The target was a protein acetyllysine N-acetyltransferase from Spirochaetaceae. Its site consisted mostly of loops, with some helical residues, and mixed aromatic and aliphatic side chains with charged groups and exposed backbone.

Target sequence: MSQNKTLNPDLLKLLKESGNILVVTGAGISTSAGIIDFRSPGGLYSVAVERYNLPYPEAIFDIAYFHKNPAPFFRLSAELLLADIKPTPCHHFLVDLEAKGKIGILVTQNIDMLHEKAGSKHVIECHGSYRTGRCLSCGKRFEYKDFSGPLLKGEIPYCKCGGIIKPDVVFFGESLPESFMSLFYRRPKVDLLLVLGTSLTVQPVSSFALDYAPRIPSILVNRDPTPYDGRFSYVHHGELDDFAQQAWDNVLR

The binder was a nanobody, with three variable loops (CDR1, CDR2 and CDR3) on a supporting framework.

Starting sequence: QVQLVESGGGMVQPGGSLRLSCAASGFTIRDYPMSWVRRAPGKGPEWVSVISSDVGYTSYADSVEGRFTISRDNAKNTLYLQMNSLKPEDTALYYCARHDLEFPGSFQYWGQGTQVTVSS

Here is the predicted structure of the unmutated complex.
Amino acid sequence: MSQNKTLNPDLLKLLKESGNILVVTGAGISTSAGIIDFRSPGGLYSVAVERYNLPYPEAIFDIAYFHKNPAPFFRLSAELLLADIKPTPCHHFLVDLEAKGKIGILVTQNIDMLHEKAGSKHVIECHGSYRTGRCLSCGKRFEYKDFSGPLLKGEIPYCKCGGIIKPDVVFFGESLPESFMSLFYRRPKVDLLLVLGTSLTVQPVSSFALDYAPRIPSILVNRDPTPYDGRFSYVHHGELDDFAQQAWDNVLR
Amino acid sequence: QVQLVESGGGMVQPGGSLRLSCAASGFTIRDYPMSWVRRAPGKGPEWVSVISSDVGYTSYADSVEGRFTISRDNAKNTLYLQMNSLKPEDTALYYCARHDLEFPGSFQYWGQGTQVTVSS
Repeated sequence: MSQNKTLNPDLLKLLKESGNILVVTGAGISTSAGIIDFRSPGGLYSVAVERYNLPYPEAIFDIAYFHKNPAPFFRLSAELLLADIKPTPCHHFLVDLEAKGKIGILVTQNIDMLHEKAGSKHVIECHGSYRTGRCLSCGKRFEYKDFSGPLLKGEIPYCKCGGIIKPDVVFFGESLPESFMSLFYRRPKVDLLLVLGTSLTVQPVSSFALDYAPRIPSILVNRDPTPYDGRFSYVHHGELDDFAQQAWDNVLR
Repeated sequence: QVQLVESGGGMVQPGGSLRLSCAASGFTIRDYPMSWVRRAPGKGPEWVSVISSDVGYTSYADSVEGRFTISRDNAKNTLYLQMNSLKPEDTALYYCARHDLEFPGSFQYWGQGTQVTVSS
């Protein structure tokens, strides 16, 4: 199945020479961790209507529906969080790159918190995560530890004011976080784009990354070909764990 | 072959109104959550409003709530955005977008957009 293909030496040279990398990660960086696939065709999301008695398929992540019936979301959340998924070698590789001062910006499409669990300190979670939450009544902000007790039991966590604490997972009917959206107008200068584990088929994250790809050196690592392979300086089709090991050996020693 | 074609944009005075239309083809609009998204000059995309699949629950960004109304006509396979009490800040290219079900808040398809200009 997996072949341990040798990385392009020029790709490795770019990684070694770069000092201000824009990293964009998607679900592919977490597949070897055994993530629960509920959003793809045939996954939990596609059967959610019957399982949680939902009035339409996307209701479990719909803010309007959540205000009417939050319980299905919290039941799903307990299932996801009790899986206790561990960071992958690629997550750890990125921590080491950050420790060497080579990462300028790390953006992830994932809500699994694995970058943070591995030790990354500066992560922009463009679709949010369970790491923080907010009371829907008074607006008070909470850290995971402050509401995880009920959350892990599949129960609704409550603020002292009586309002529901909603985890900061982005729903239909909510805007993406300002920490990510500000990047479109700040347009930070970086010296390399590194895209890991995403096909770049989802806006607006794909537009953000693809604006950089032809303008600076760029590397795409994904198991499967993407429609945008031709926009990148170097493309590697392979497993992210194998990429991380080779990059570690050649770039970080 | 999903296609989304926006129309109805134009120039309008502050306080004015416009109605945007989005003709969808290649899929049934009722079956998907649909949004309006806008992009001001030099800025990134900003989500404006969503209508849910089937039952049609609606949500709005704080900046437009009370002024804009999203709706759809399933017989015409068309999405609408009624924009009232327009402000210069509403000047943008407006896109009709079909949500990606894997990543809430993100979009798999959108059109070329229709320009709305609110000049003071």

Residues are numbered sequentially along each chain, not by an antibody convention. Every structure and outcome here came from a computer prediction, and none was measured in the laboratory. Each mutant was made from the running best and compared with it, beginning with the starting design.

The first mutant changed P to V at position 104, in CDR3, and the modelled interface deteriorated sharply. The proline had rested against the target's R39, F61, F171 and F172, while its backbone hydrogen-bonded to target H127. The valine mutant could not be placed reliably, so its contacts were unknown. Valine is also hydrophobic, which suggested that proline's ring shape or its restraint on the backbone mattered.

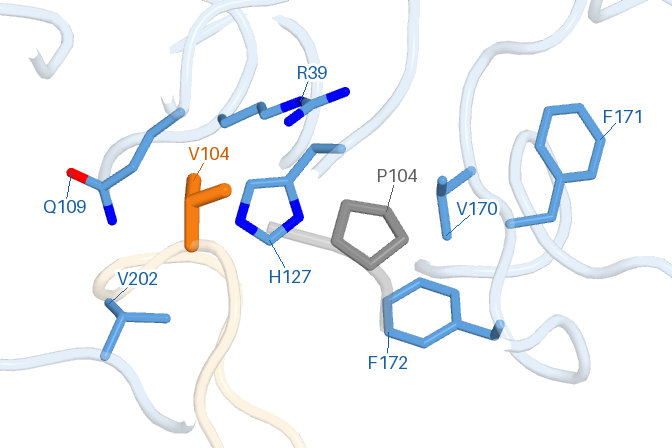
P to V at position 104, overlaid on the earlier design's pose, with the old side chain in gray, the new one in orange and target residues including R39, H127, F171 and F172 in blue. These views use one predicted model apiece and draw its polar contacts as dashes; the text counts only contacts that most of the models share.

Changing P to A at position 104 was predicted to weaken binding greatly. Again no trustworthy arrangement of the complex emerged. Since the small alanine failed as valine had, excess bulk was an unlikely common cause, and the loss of the ring beside the target's aromatic residues was a better explanation.

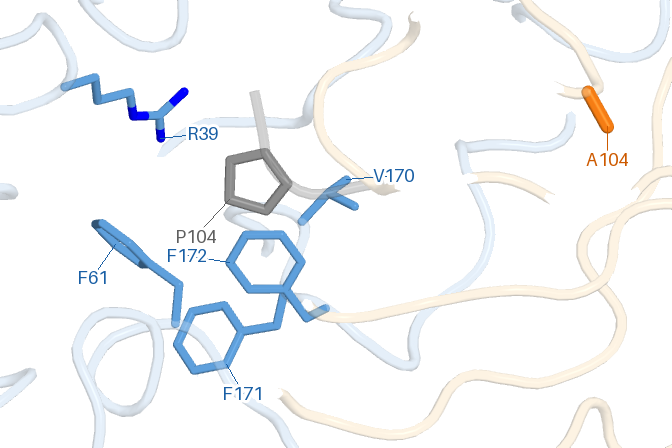
P to A at position 104, overlaid on the earlier design's pose, with target R39, F61, F171 and F172.

With L to Y at position 101, also in CDR3, predicted affinity fell steeply. Leucine had lain against target Y45, whereas the mutant's position on the target was too uncertain to interpret. A larger, more rigid aromatic side chain may have been hard to accommodate there.

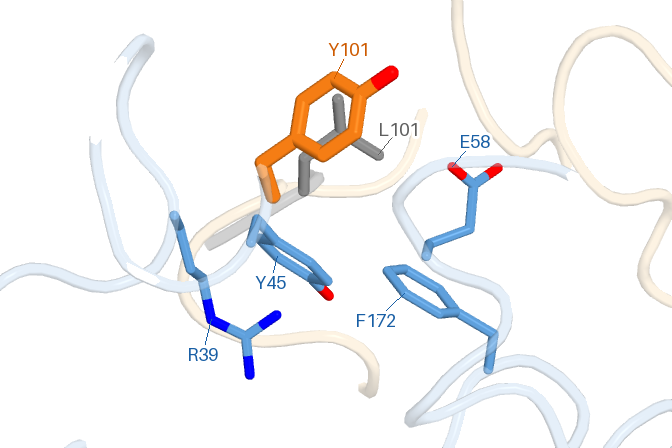
L to Y at position 101, shown with target R39, Y45, E58 and F172.

The mutation of D to S at position 100, in CDR3, improved the modelled interface, and this mutant became the running best. Both residues touched target V202, so the contacts alone did not explain the gain. Plausibly, a small neutral side chain was easier to hold beside a hydrophobic valine than a carboxylate, which is costly to remove from water.

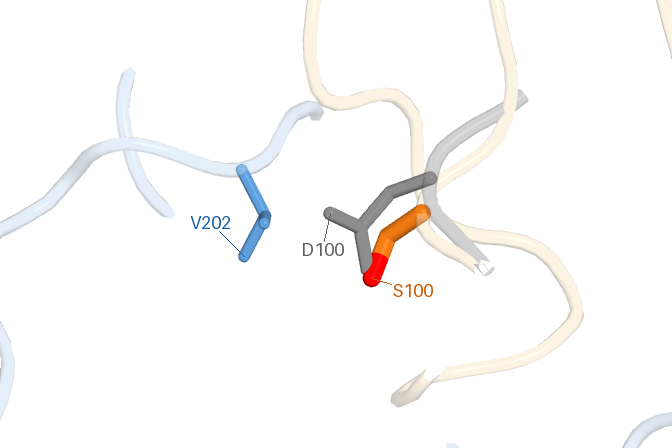
D to S at position 100, beside target V202.

In CDR2, D to E at position 54 sent computed binding up substantially, and the mutation was carried forward along with S100. Aspartate had only grazed the target's P55 and Y56, but glutamate settled against Y56. The charge was unchanged, so the benefit probably came from the extra methylene group, which gave the side chain enough reach to meet the ring.

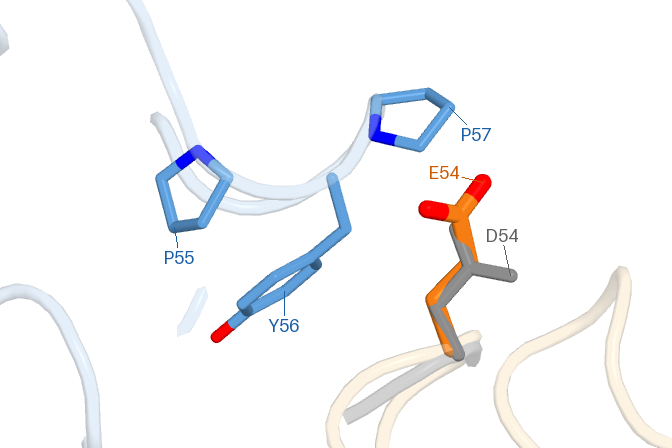
D to E at position 54, with target P55, Y56 and P57.

The next mutant carried P to G at position 33, in CDR1, and its predicted affinity dropped markedly. Proline had packed against target E58 and F172; glycine offered only a backbone hydrogen bond to E58. Elsewhere, the binder's E54 and V55 left target Y56, and its Y57 left target A64. New contacts from binder F103 to target A27, and from binder P104 to target I111 and V169, did not compensate. Exchanging a rigid residue for a flexible one may have let the binder shift at the expense of CDR2.

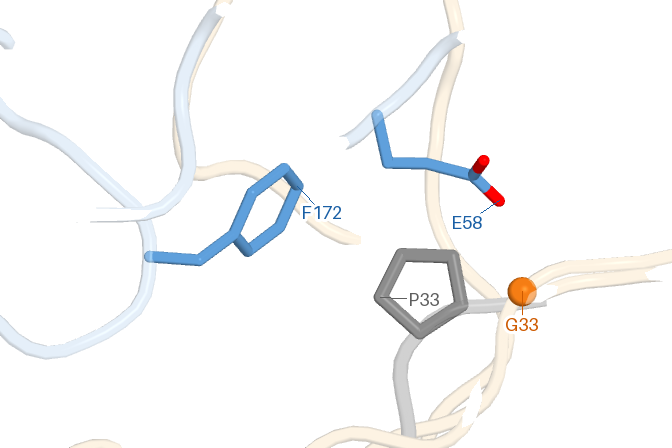
P to G at position 33, next to target E58 and F172.

Computed binding went far down with L to N at position 101. In the running best, this leucine contacted target R39 and made a backbone hydrogen bond to target Y45. Asparagine kept only the R39 contact. Further along CDR3, F103 lost target V202, and S106 lost its hydrogen bonds to target H127 and Q203. Taken with the tyrosine result, this implied that a medium-sized aliphatic side chain helped to seat the whole loop.

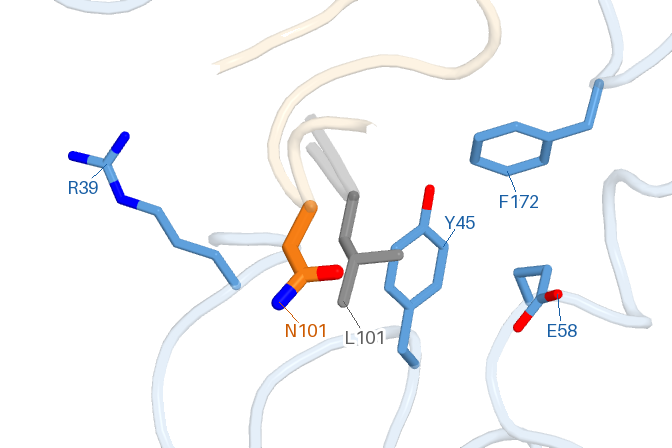
L to N at position 101, among target R39, Y45, E58 and F172.

When CDR3 was mutated from S to H at position 106, the modelled interface deteriorated severely. Serine had hydrogen-bonded to target H127 and to the backbone of target Q203. Histidine gave up those bonds and instead pressed against the target's H127, L176 and V202 through V205. Binder S100 also parted from V202, and binder E102 came near the like-charged target D37. Broader contact was apparently a poor substitute for well-placed hydrogen bonds.

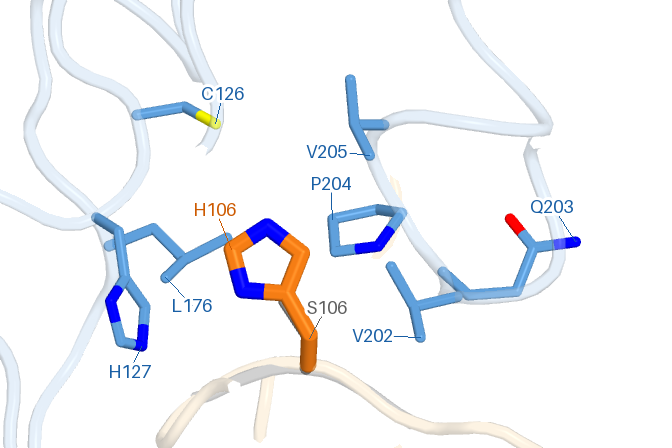
S to H at position 106, with target H127, L176 and V202 through V205.

A mutation of S to R at position 52, in CDR2, was predicted to weaken binding considerably. Arginine preserved serine's contact with target Y56 and added a salt bridge to target D62. However, the binder's W47, V55 and Y57 lost their respective contacts with target G173, Y56 and A64. Making room for the long side chain probably cost more than the charge pair returned.

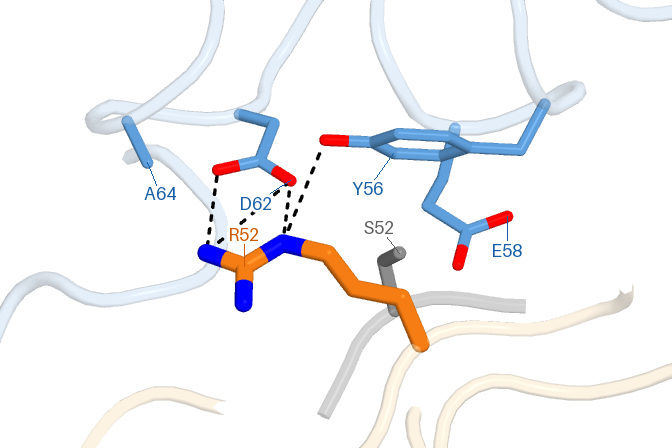
S to R at position 52, near target Y56, E58, D62 and A64.

Predicted affinity fell with S to N at position 52, though less than it had with arginine. Asparagine stayed against target Y56 and formed hydrogen bonds to both Y56 and target D62. These contacts did not account for the decline, although the two mutants together hinted that this position suited a small residue.

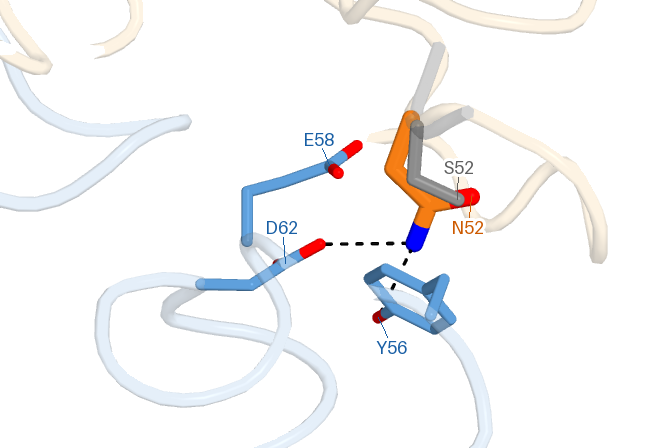
S to N at position 52, near target Y56, E58 and D62.

The mutant with S to Y at position 106 showed a large drop in computed binding. It had no dependable placement on the target, so the fate of serine's hydrogen bonds could not be followed. As with histidine, a ring may have been too large for the space between target H127 and Q203.

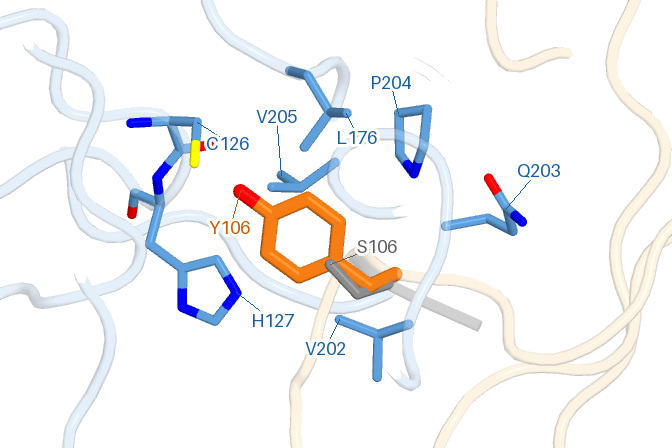
S to Y at position 106, with target C126, H127, L176 and V202 through V205.

A change of H to N at position 99, near the beginning of CDR3, was predicted to strengthen binding. It joined E54 and S100 in the new running best. Histidine and asparagine both leaned on target F172, leaving no difference in contacts to explain the result. The smaller amide may simply have fitted more comfortably beside the phenyl ring.

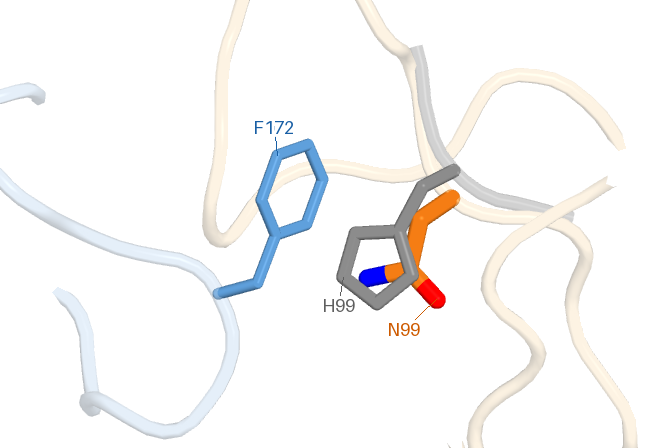
H to N at position 99, beside target F172.

After a mutation of G to A at position 105, in CDR3, the modelled interface deteriorated. Glycine had only brushed the target's V170, F171, E174 and L176. Alanine made firmer contact with L176, and binder P104 gained contact with V170, so lost packing was not an evident cause. Glycine can adopt backbone angles that strain other residues, and the loop may have needed that freedom just after its proline.

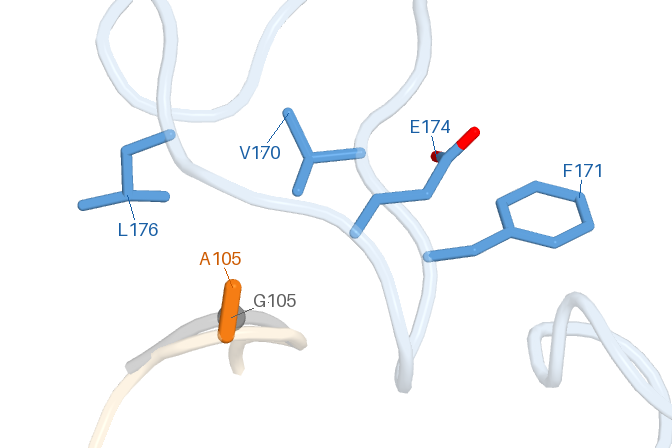
G to A at position 105, among target V170, F171, E174 and L176.

For S to N at position 106, predicted affinity fell sharply. Asparagine retained the hydrogen bond to target H127 but bonded to the backbone of target V205 in place of Q203, while packing against H127 and V202 through P204. Binder P104 gained target V170, and binder S100 lost V202, as it had in the histidine mutant. Even a modestly larger polar residue therefore seemed to displace the loop.

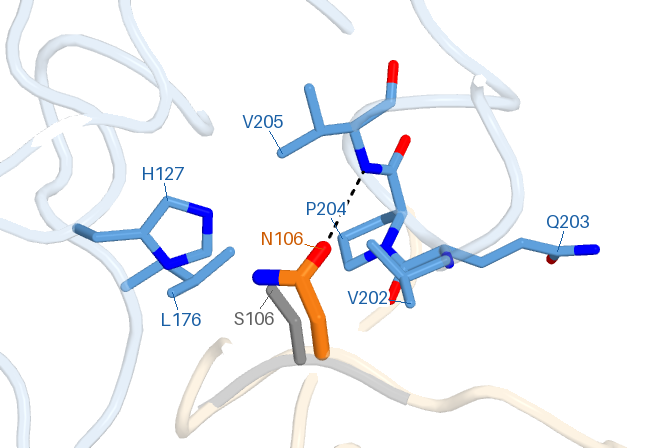
S to N at position 106, with target H127, L176 and V202 through V205.

Mutating S to I at position 100 brought computed binding down by a wide margin, so serine was retained. Isoleucine still touched target V202, but its neighbors rearranged: binder L101 met target E58, and binder F103 gained target R39 while losing Q109. A hydrophobic residue might seem a natural partner for valine, yet its branched bulk probably disturbed the loop. Serine's advantage over both aspartate and isoleucine pointed to a preference for a small, uncharged side chain.

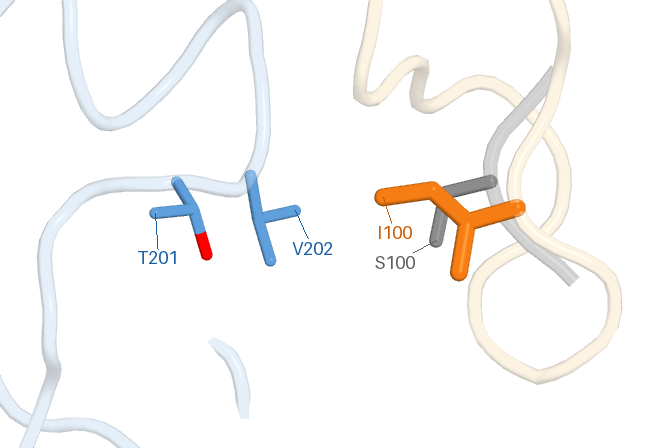
S to I at position 100, beside target T201 and V202.

The best design overall combined D to E at position 54, H to N at position 99 and D to S at position 100. Its interface was modelled with confidence, and its predicted binding was much stronger than that of the starting design.

Final sequence: QVQLVESGGGMVQPGGSLRLSCAASGFTIRDYPMSWVRRAPGKGPEWVSVISSEVGYTSYADSVEGRFTISRDNAKNTLYLQMNSLKPEDTALYYCARNSLEFPGSFQYWGQGTQVTVSS

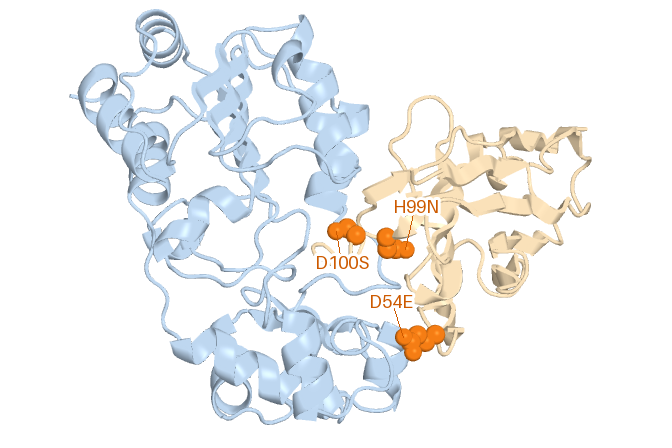
The whole final complex, with the target in pale blue, the binder in pale orange and the side chains that differ from the start as orange spheres.

Against this target, the predictions favored an interface centered on CDR3. They preferred proline at position 104, against target F61, F171 and F172, followed by glycine at 105 and by serine at 106, which bonded to target H127 and the Q203 backbone. Earlier in the loop, they favored a compact amide at 99 beside target F172, a small neutral residue at 100 beside target V202, and leucine at 101 on target Y45. The final model also included a salt bridge from binder E102 to target R39, packing of binder F103 against target Q109, H127 and V202, and a backbone hydrogen bond from binder F107 to target Q203, although these binder positions were never varied.

Outside CDR3, the predictions favored proline at position 33 against target E58 and F172, with a small serine at 52 and the longer glutamate at 54 around target Y56. They disfavored added bulk at positions 52, 100, 105 and 106, tyrosine or asparagine at 101, and the loss of either proline. An extra salt bridge, hydrogen bond or packing contact did not by itself raise predicted affinity, particularly when it came at the cost of neighboring contacts.